The starting design was a minibinder of 89 residues, modelled against the sporulation protein YabP from Oscillospiraceae.

Target sequence: MNENNIQTKPHNVIIDNRRKMELTGVRDVSGFDEQTVSLITEMGGLVIKGTGLHITRLSLDTGDVTVEGNVNAMQYTTAGTPSKGIVSKLFR

Starting design: SPGPQVVVRIKAPDGSTHLLNARVDGDYVLLNALKANVELPAPPRRRIPLSDPNAKQDIVDFVKENFEEVESADVVIDGDSIKITVKLQ

Predicted starting complex, target first:
Amino acid sequence: MNENNIQTKPHNVIIDNRRKMELTGVRDVSGFDEQTVSLITEMGGLVIKGTGLHITRLSLDTGDVTVEGNVNAMQYTTAGTPSKGIVSKLFR
Amino acid sequence: SPGPQVVVRIKAPDGSTHLLNARVDGDYVLLNALKANVELPAPPRRRIPLSDPNAKQDIVDFVKENFEEVESADVVIDGDSIKITVKLQ
Repeated sequence: MNENNIQTKPHNVIIDNRRKMELTGVRDVSGFDEQTVSLITEMGGLVIKGTGLHITRLSLDTGDVTVEGNVNAMQYTTAGTPSKGIVSKLFR
Repeated sequence: SPGPQVVVRIKAPDGSTHLLNARVDGDYVLLNALKANVELPAPPRRRIPLSDPNAKQDIVDFVKENFEEVESADVVIDGDSIKITVKLQ
């Protein structure tokens, strides 16, 4: 088998009536409480803000997370943005 | 204000990863257990008073009650910080 073709799971977010978020391409959960869910995704860090938030489905093997509650905001962070190309060009 | 959250990853033999969230919030430790591939209306939670002389044991009991993979747990509480180290079976 050709091991060089690593499947990268797409990162998708479906938000249903601001009460349910279904996320794919999730690598890790770095924090979760009723106001904040912090995720590491294939496309960077993601912070979900709201009230009454809870994770109702967790499958890090498949990269799937479901969050329920009242969703107020979501924000991608620069900490999850790859900067590898910039660093490579700056080294000598 | 509440202390930092600690997320402990508990890897099950089937390859799934369960999560334990813990933090000190004032005079309490707040605990949440989140099991992979289990849908519950609310994840198991516990609020344990730090004034309880059995507080550390109650934390260990919560962990063992919710994570069958855990053989033992060691709990260190220092001010508003908590550290939980688990030993898996």

The binder's strands lay across a nonpolar patch of the target, with L19 against target V29, F32 and L58, and L34 against target F32, I55 and L58. Binder V7, N21 and N32 also met F32. Around this patch, binder R9, R23 and R45 formed salt bridges with target D28, D33 and E34, respectively, while loop residue N37 paired its backbone with that of target L58.

All structures and effects on binding described here were computed, not measured, and may be mistaken. Each mutant carried one substitution in the binder and was compared with the template, the best design up to that point.

## Mutant 1: S16A

S16A left the prediction essentially unchanged. In the binder's second strand, S16 had made a backbone hydrogen bond to target D61, whereas alanine only grazed that residue. This peripheral bond appeared dispensable, and the template was kept.

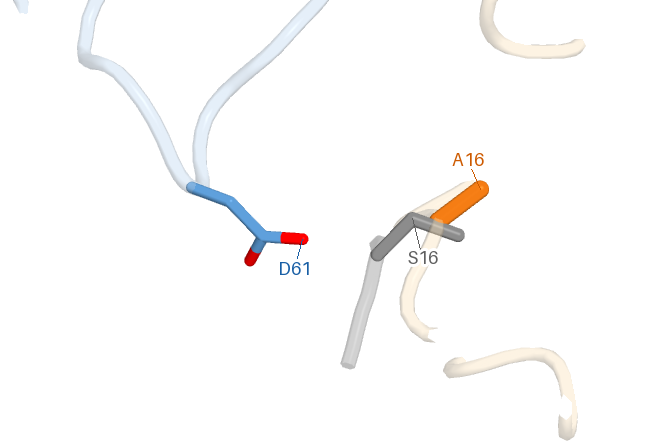
S16A beside target D61, with the old side chain in gray, the new one in orange and the target's residues in blue. Each close-up shows one of several predicted models, with close polar atoms joined by dashes; only those that persist from model to model count as bonds in the text.

## Mutant 2: L19V

The model rated L19V about as likely to bind as the template. The shorter side chain in the second strand still met target F32 and L58 but no longer reached V29. Elsewhere, binder R9 gained a hydrogen bond to the backbone of target V29, and binder L40 a backbone bond with target T56, while the S16 bond disappeared. Gains and losses may have cancelled, and leucine stayed.

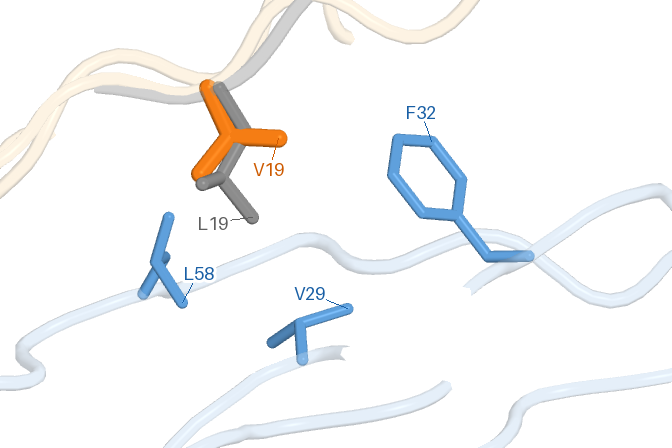
L19V with target V29, F32 and L58.

## Mutant 3: V38M

V38M had a neutral predicted effect. Valine in this binder loop only brushed target T56, and the longer methionine did no more. The extra length apparently found no surface to cover, and it was not adopted.

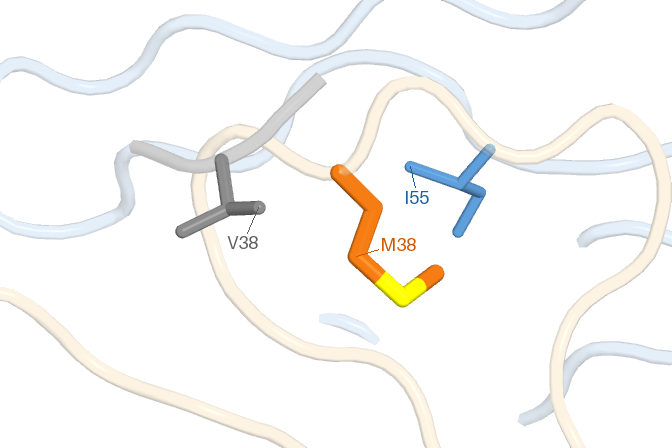
V38M near target I55.

## Mutant 4: R45H

R45H came out level with the template. Arginine in the fourth strand had formed a salt bridge with target E34, but histidine, shorter and usually uncharged, made no lasting contact. Binder P43 also left target H54, and the S16 bond was lost. The bridge seemed to contribute little, as is common when water competes for the charges. The template was unchanged.

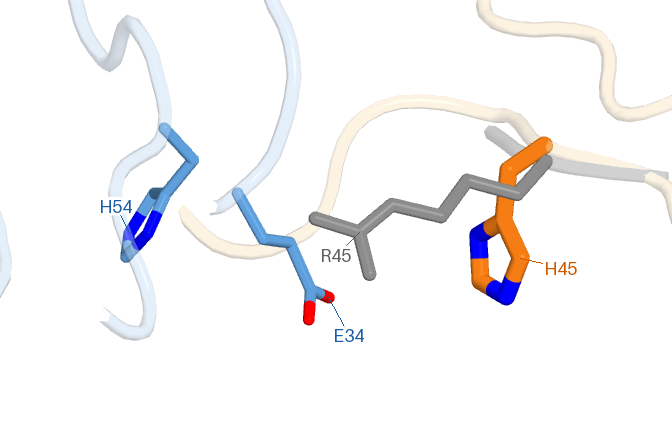
R45H with target E34 and H54.

## Mutant 5: L19F

With L19F, the prediction again hardly moved. The ring kept leucine's contacts with target V29, F32 and L58 and added L60. As with valine, the R9 and L40 hydrogen bonds appeared and the S16 bond vanished. Position 19 thus seemed to accept nonpolar side chains of quite different sizes, and leucine was retained.

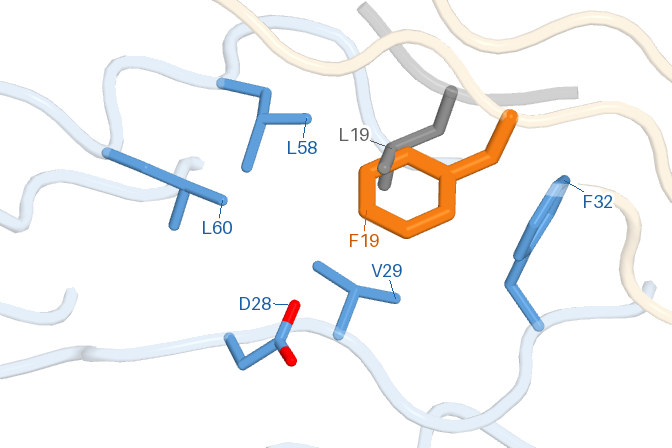
L19F among target D28, V29, F32, L58 and L60.

## Mutant 6: L40N

L40N came out far ahead in the prediction. Leucine in this loop had made only glancing contact with target T56, whereas asparagine settled against it and formed a backbone-to-backbone hydrogen bond. Binder R45 also rested against target E34, and the S16 bond was lost.

The backbone bond alone was unlikely to explain the gain, since both position 19 mutants had formed it without benefit. A compact polar side chain probably fitted this edge of the target strand better than leucine did. This mutant became the template.

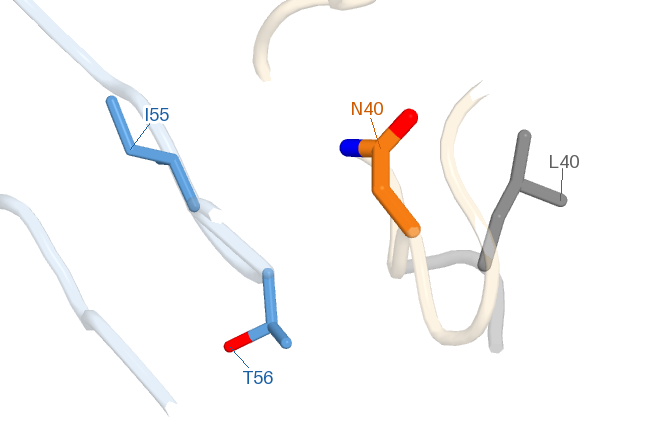
L40N beside target I55 and T56.

## Mutant 7: L34V

The predicted effect of L34V was strongly positive. Valine in the third strand touched the same target residues as leucine had: F32, I55 and L58. The new contact lay elsewhere, in a hydrogen bond from the side chain of binder N40 to the backbone of target T56. Valine is smaller and favors strand conformations, so it may have let the neighboring loop seat more closely. The template now carried L40N and L34V.

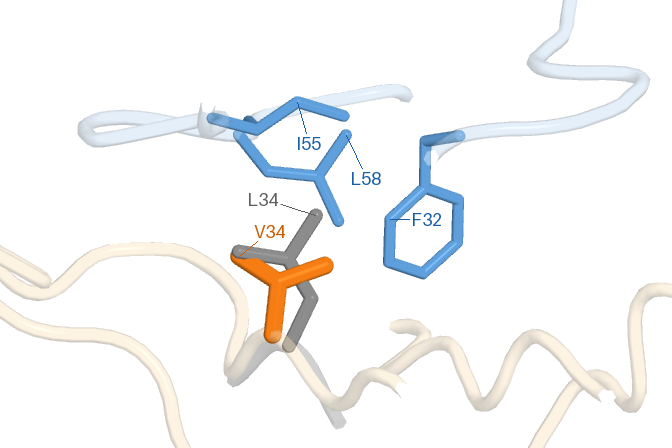
L34V against target F32, I55 and L58.

## Mutant 8: N40G

N40G made the binder much less likely to bind, by the model. Glycine lost both the backbone and side-chain hydrogen bonds to target T56 and scarcely met it. The template's contact between binder Q5 and target G31 also went, as did a backbone bond from binder P41 to target H54. Although glycine can make backbone bonds, the loop apparently needed asparagine's side chain to hold it in place. N40 stayed.

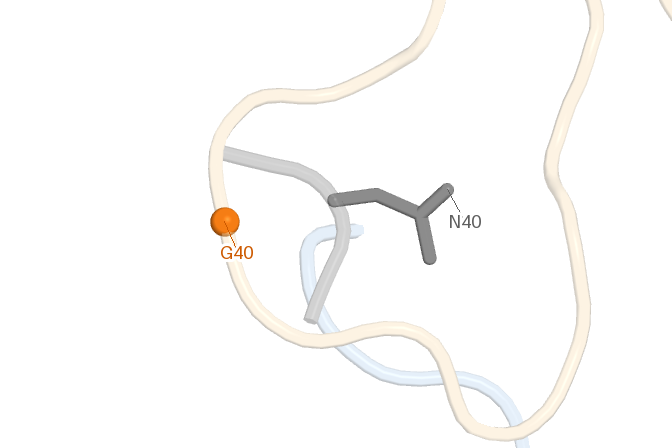
N40G, with the old binder superimposed on the new pose and no target residue near enough to be drawn.

## Mutant 9: A36F

A36F fell far behind in the prediction. Alanine in the loop had lightly touched target L58, while phenylalanine spread over target I55, T56, R57 and L58, and the binder moved on the target. Binder V7 and R9 gained contacts, but V34 lost target I55 and L58, and N37 lost its backbone bond with L58. The ring seemed to act as a wedge, making its own contacts at the expense of more useful ones. It was rejected.

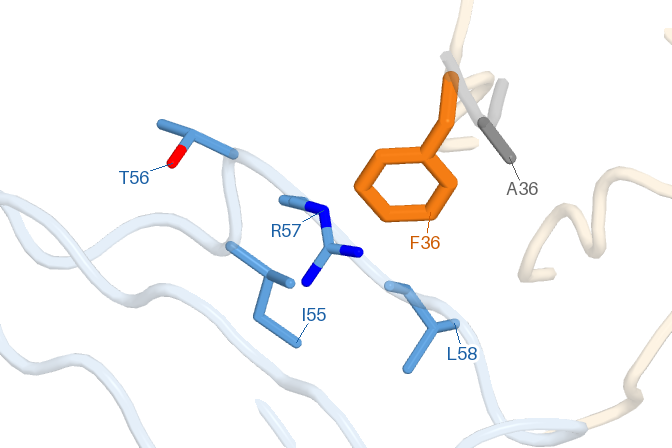
A36F with target I55, T56, R57 and L58, the old binder overlaid on the new pose.

## Mutant 10: V7Y

V7Y had a large negative predicted effect. In the template's first strand, valine rested on target S30, and tyrosine reached both S30 and G31. However, binder Q5 lost target G31, binder N32 lost target F32, and the P41 bond to target H54 disappeared. The bulky ring probably crowded a closely fitting part of the interface, so valine was kept.

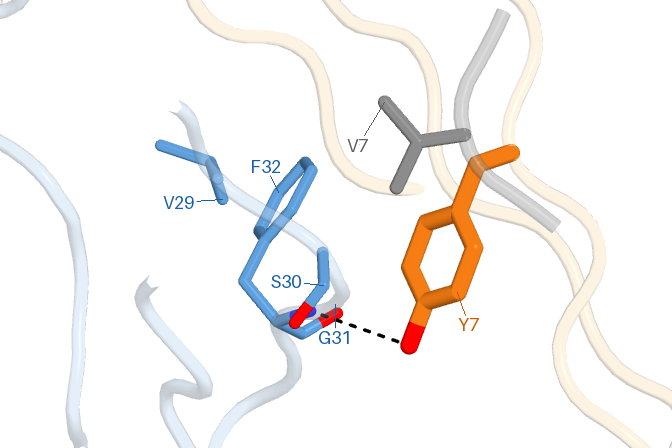
V7Y over target V29, S30, G31 and F32.

## Mutant 11: Q5N

Q5N was more likely to bind than the template, by the model. Glutamine in the N-terminal loop had touched target G31 and hydrogen-bonded to target D33 and the backbone of F32. The shorter asparagine kept only the G31 contact, and the P41 bond was also lost. These changes offered no clear explanation for the gain. Q5N joined L40N and L34V in the template.

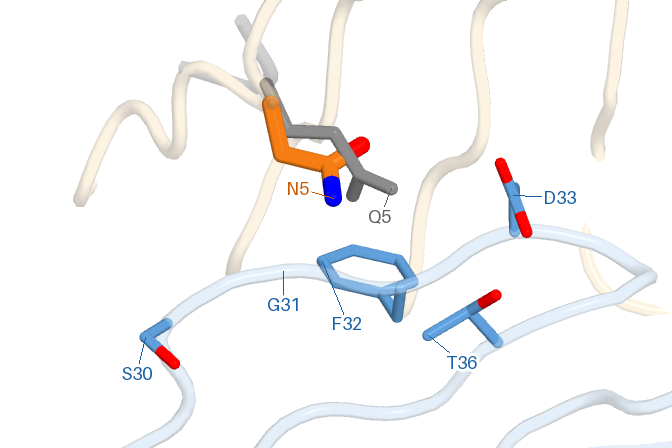
Q5N near target S30, G31, F32, D33 and T36.

## Mutant 12: N37G

N37G made no appreciable difference to the prediction. Glycine gave up asparagine's hydrogen bond to target S59 but preserved the backbone pairing with target L58, and binder A36 came to rest against L58. At this loop position the backbone seemed to matter more than the side chain. The template kept N37.

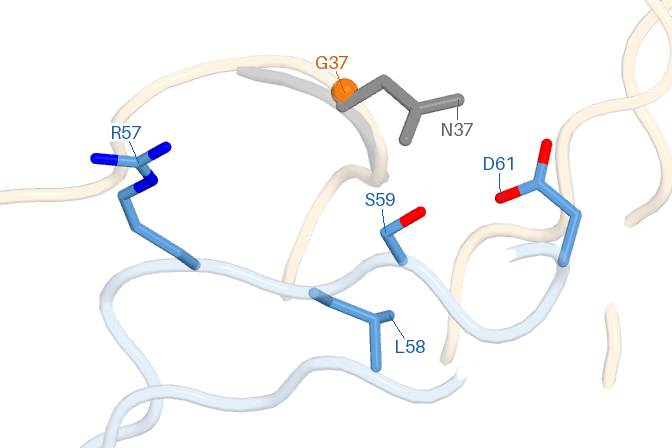
N37G alongside target R57, L58, S59 and D61.

## Mutant 13: L20M

L20M finished about even with the template in the prediction. Both side chains had only marginal contact with target F32. Neighboring residues in a strand point in opposite directions, so position 20 probably faced away from the patch that L19 covered. The substitution was not carried forward.

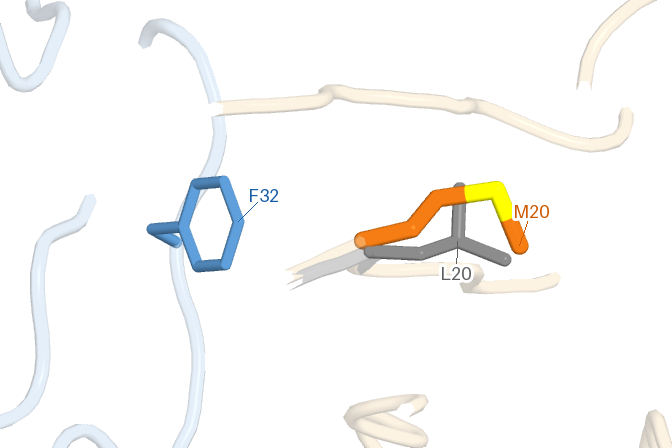
L20M near target F32.

## Mutant 14: E39D

The predicted effect of E39D was negligible. In the template, this loop glutamate formed a salt bridge with target R57, and the shorter aspartate maintained it. Either acidic side chain could apparently reach the flexible arginine, and glutamate remained.

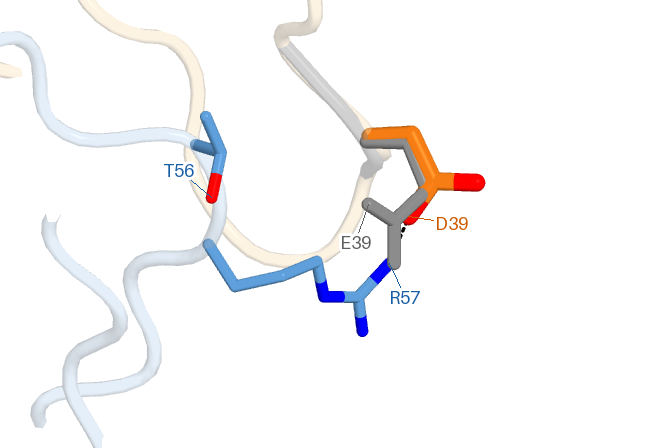
E39D with target T56 and R57.

## Mutant 15: N40K

N40K came out behind in the prediction. Lysine only skimmed target H54 and T56, losing asparagine's close fit and hydrogen bonds to T56. The P41 bond returned, but binder E39 lost its bridge to target R57 and binder N32 lost contact with target D33. Like leucine and glycine, lysine lacked the short amide that seemed to secure this loop, and its charge may also have been unwelcome near R57. Asparagine was retained.

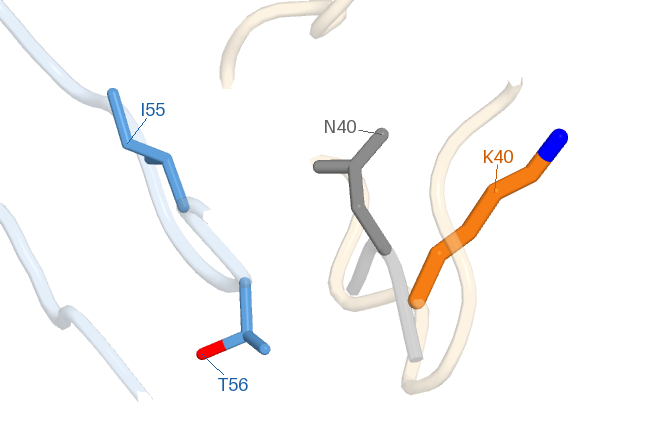
N40K beside target I55 and T56.

## Mutant 16: R23Q

By the model, R23Q was neither more nor less likely to bind. In the second strand, the salt bridge to target D33 became a neutral hydrogen bond. Binder V7 regained contact with target F32, while binder N32 lost D33. A polar partner for D33 appeared sufficient, and the template stood.

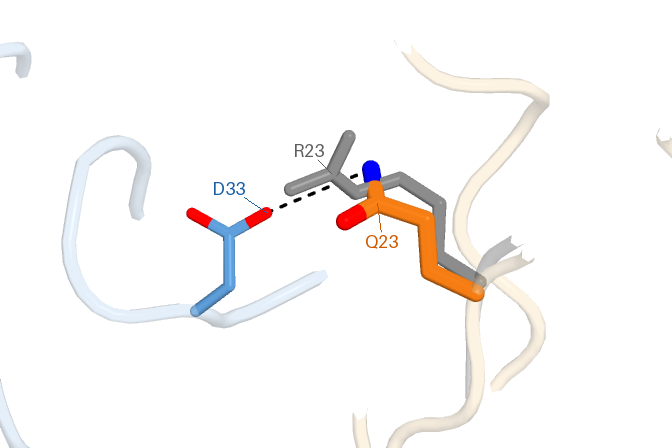
R23Q with target D33.

## What the predictions favored

The best design combined Q5N, L34V and L40N, and came out far ahead of the starting design, with a confidently predicted interface.

Final design: SPGPNVVVRIKAPDGSTHLLNARVDGDYVLLNAVKANVENPAPPRRRIPLSDPNAKQDIVDFVKENFEEVESADVVIDGDSIKITVKLQ

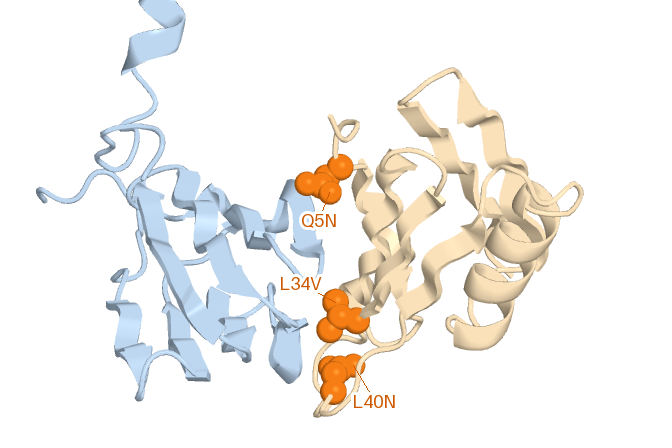
The final complex, with the target in pale blue, the binder in pale orange and the side chains that differ from the start as orange spheres.

The predictions favored a binder that covered target V29, F32, I55 and L58 with nonpolar side chains while pairing its backbone with target T56 and L58. Binder position 19 accepted valine, leucine or phenylalanine, but position 34 did much better with valine than with leucine. Position 40 favored asparagine, which lay against T56 and hydrogen-bonded to its backbone, over leucine, glycine or lysine. At position 5, beside target G31, asparagine was preferred to glutamine.

The surrounding polar contacts were more forgiving. Binder R9, R23, E39 and R45 faced the opposite charges of target D28, D33, R57 and E34, yet individual substitutions at the last three made little difference, as did removing the N37 side chain. What the model disfavored most was losing the N40 anchor or placing aromatic rings at binder positions 7 and 36, where small side chains appeared to let the two surfaces sit close together.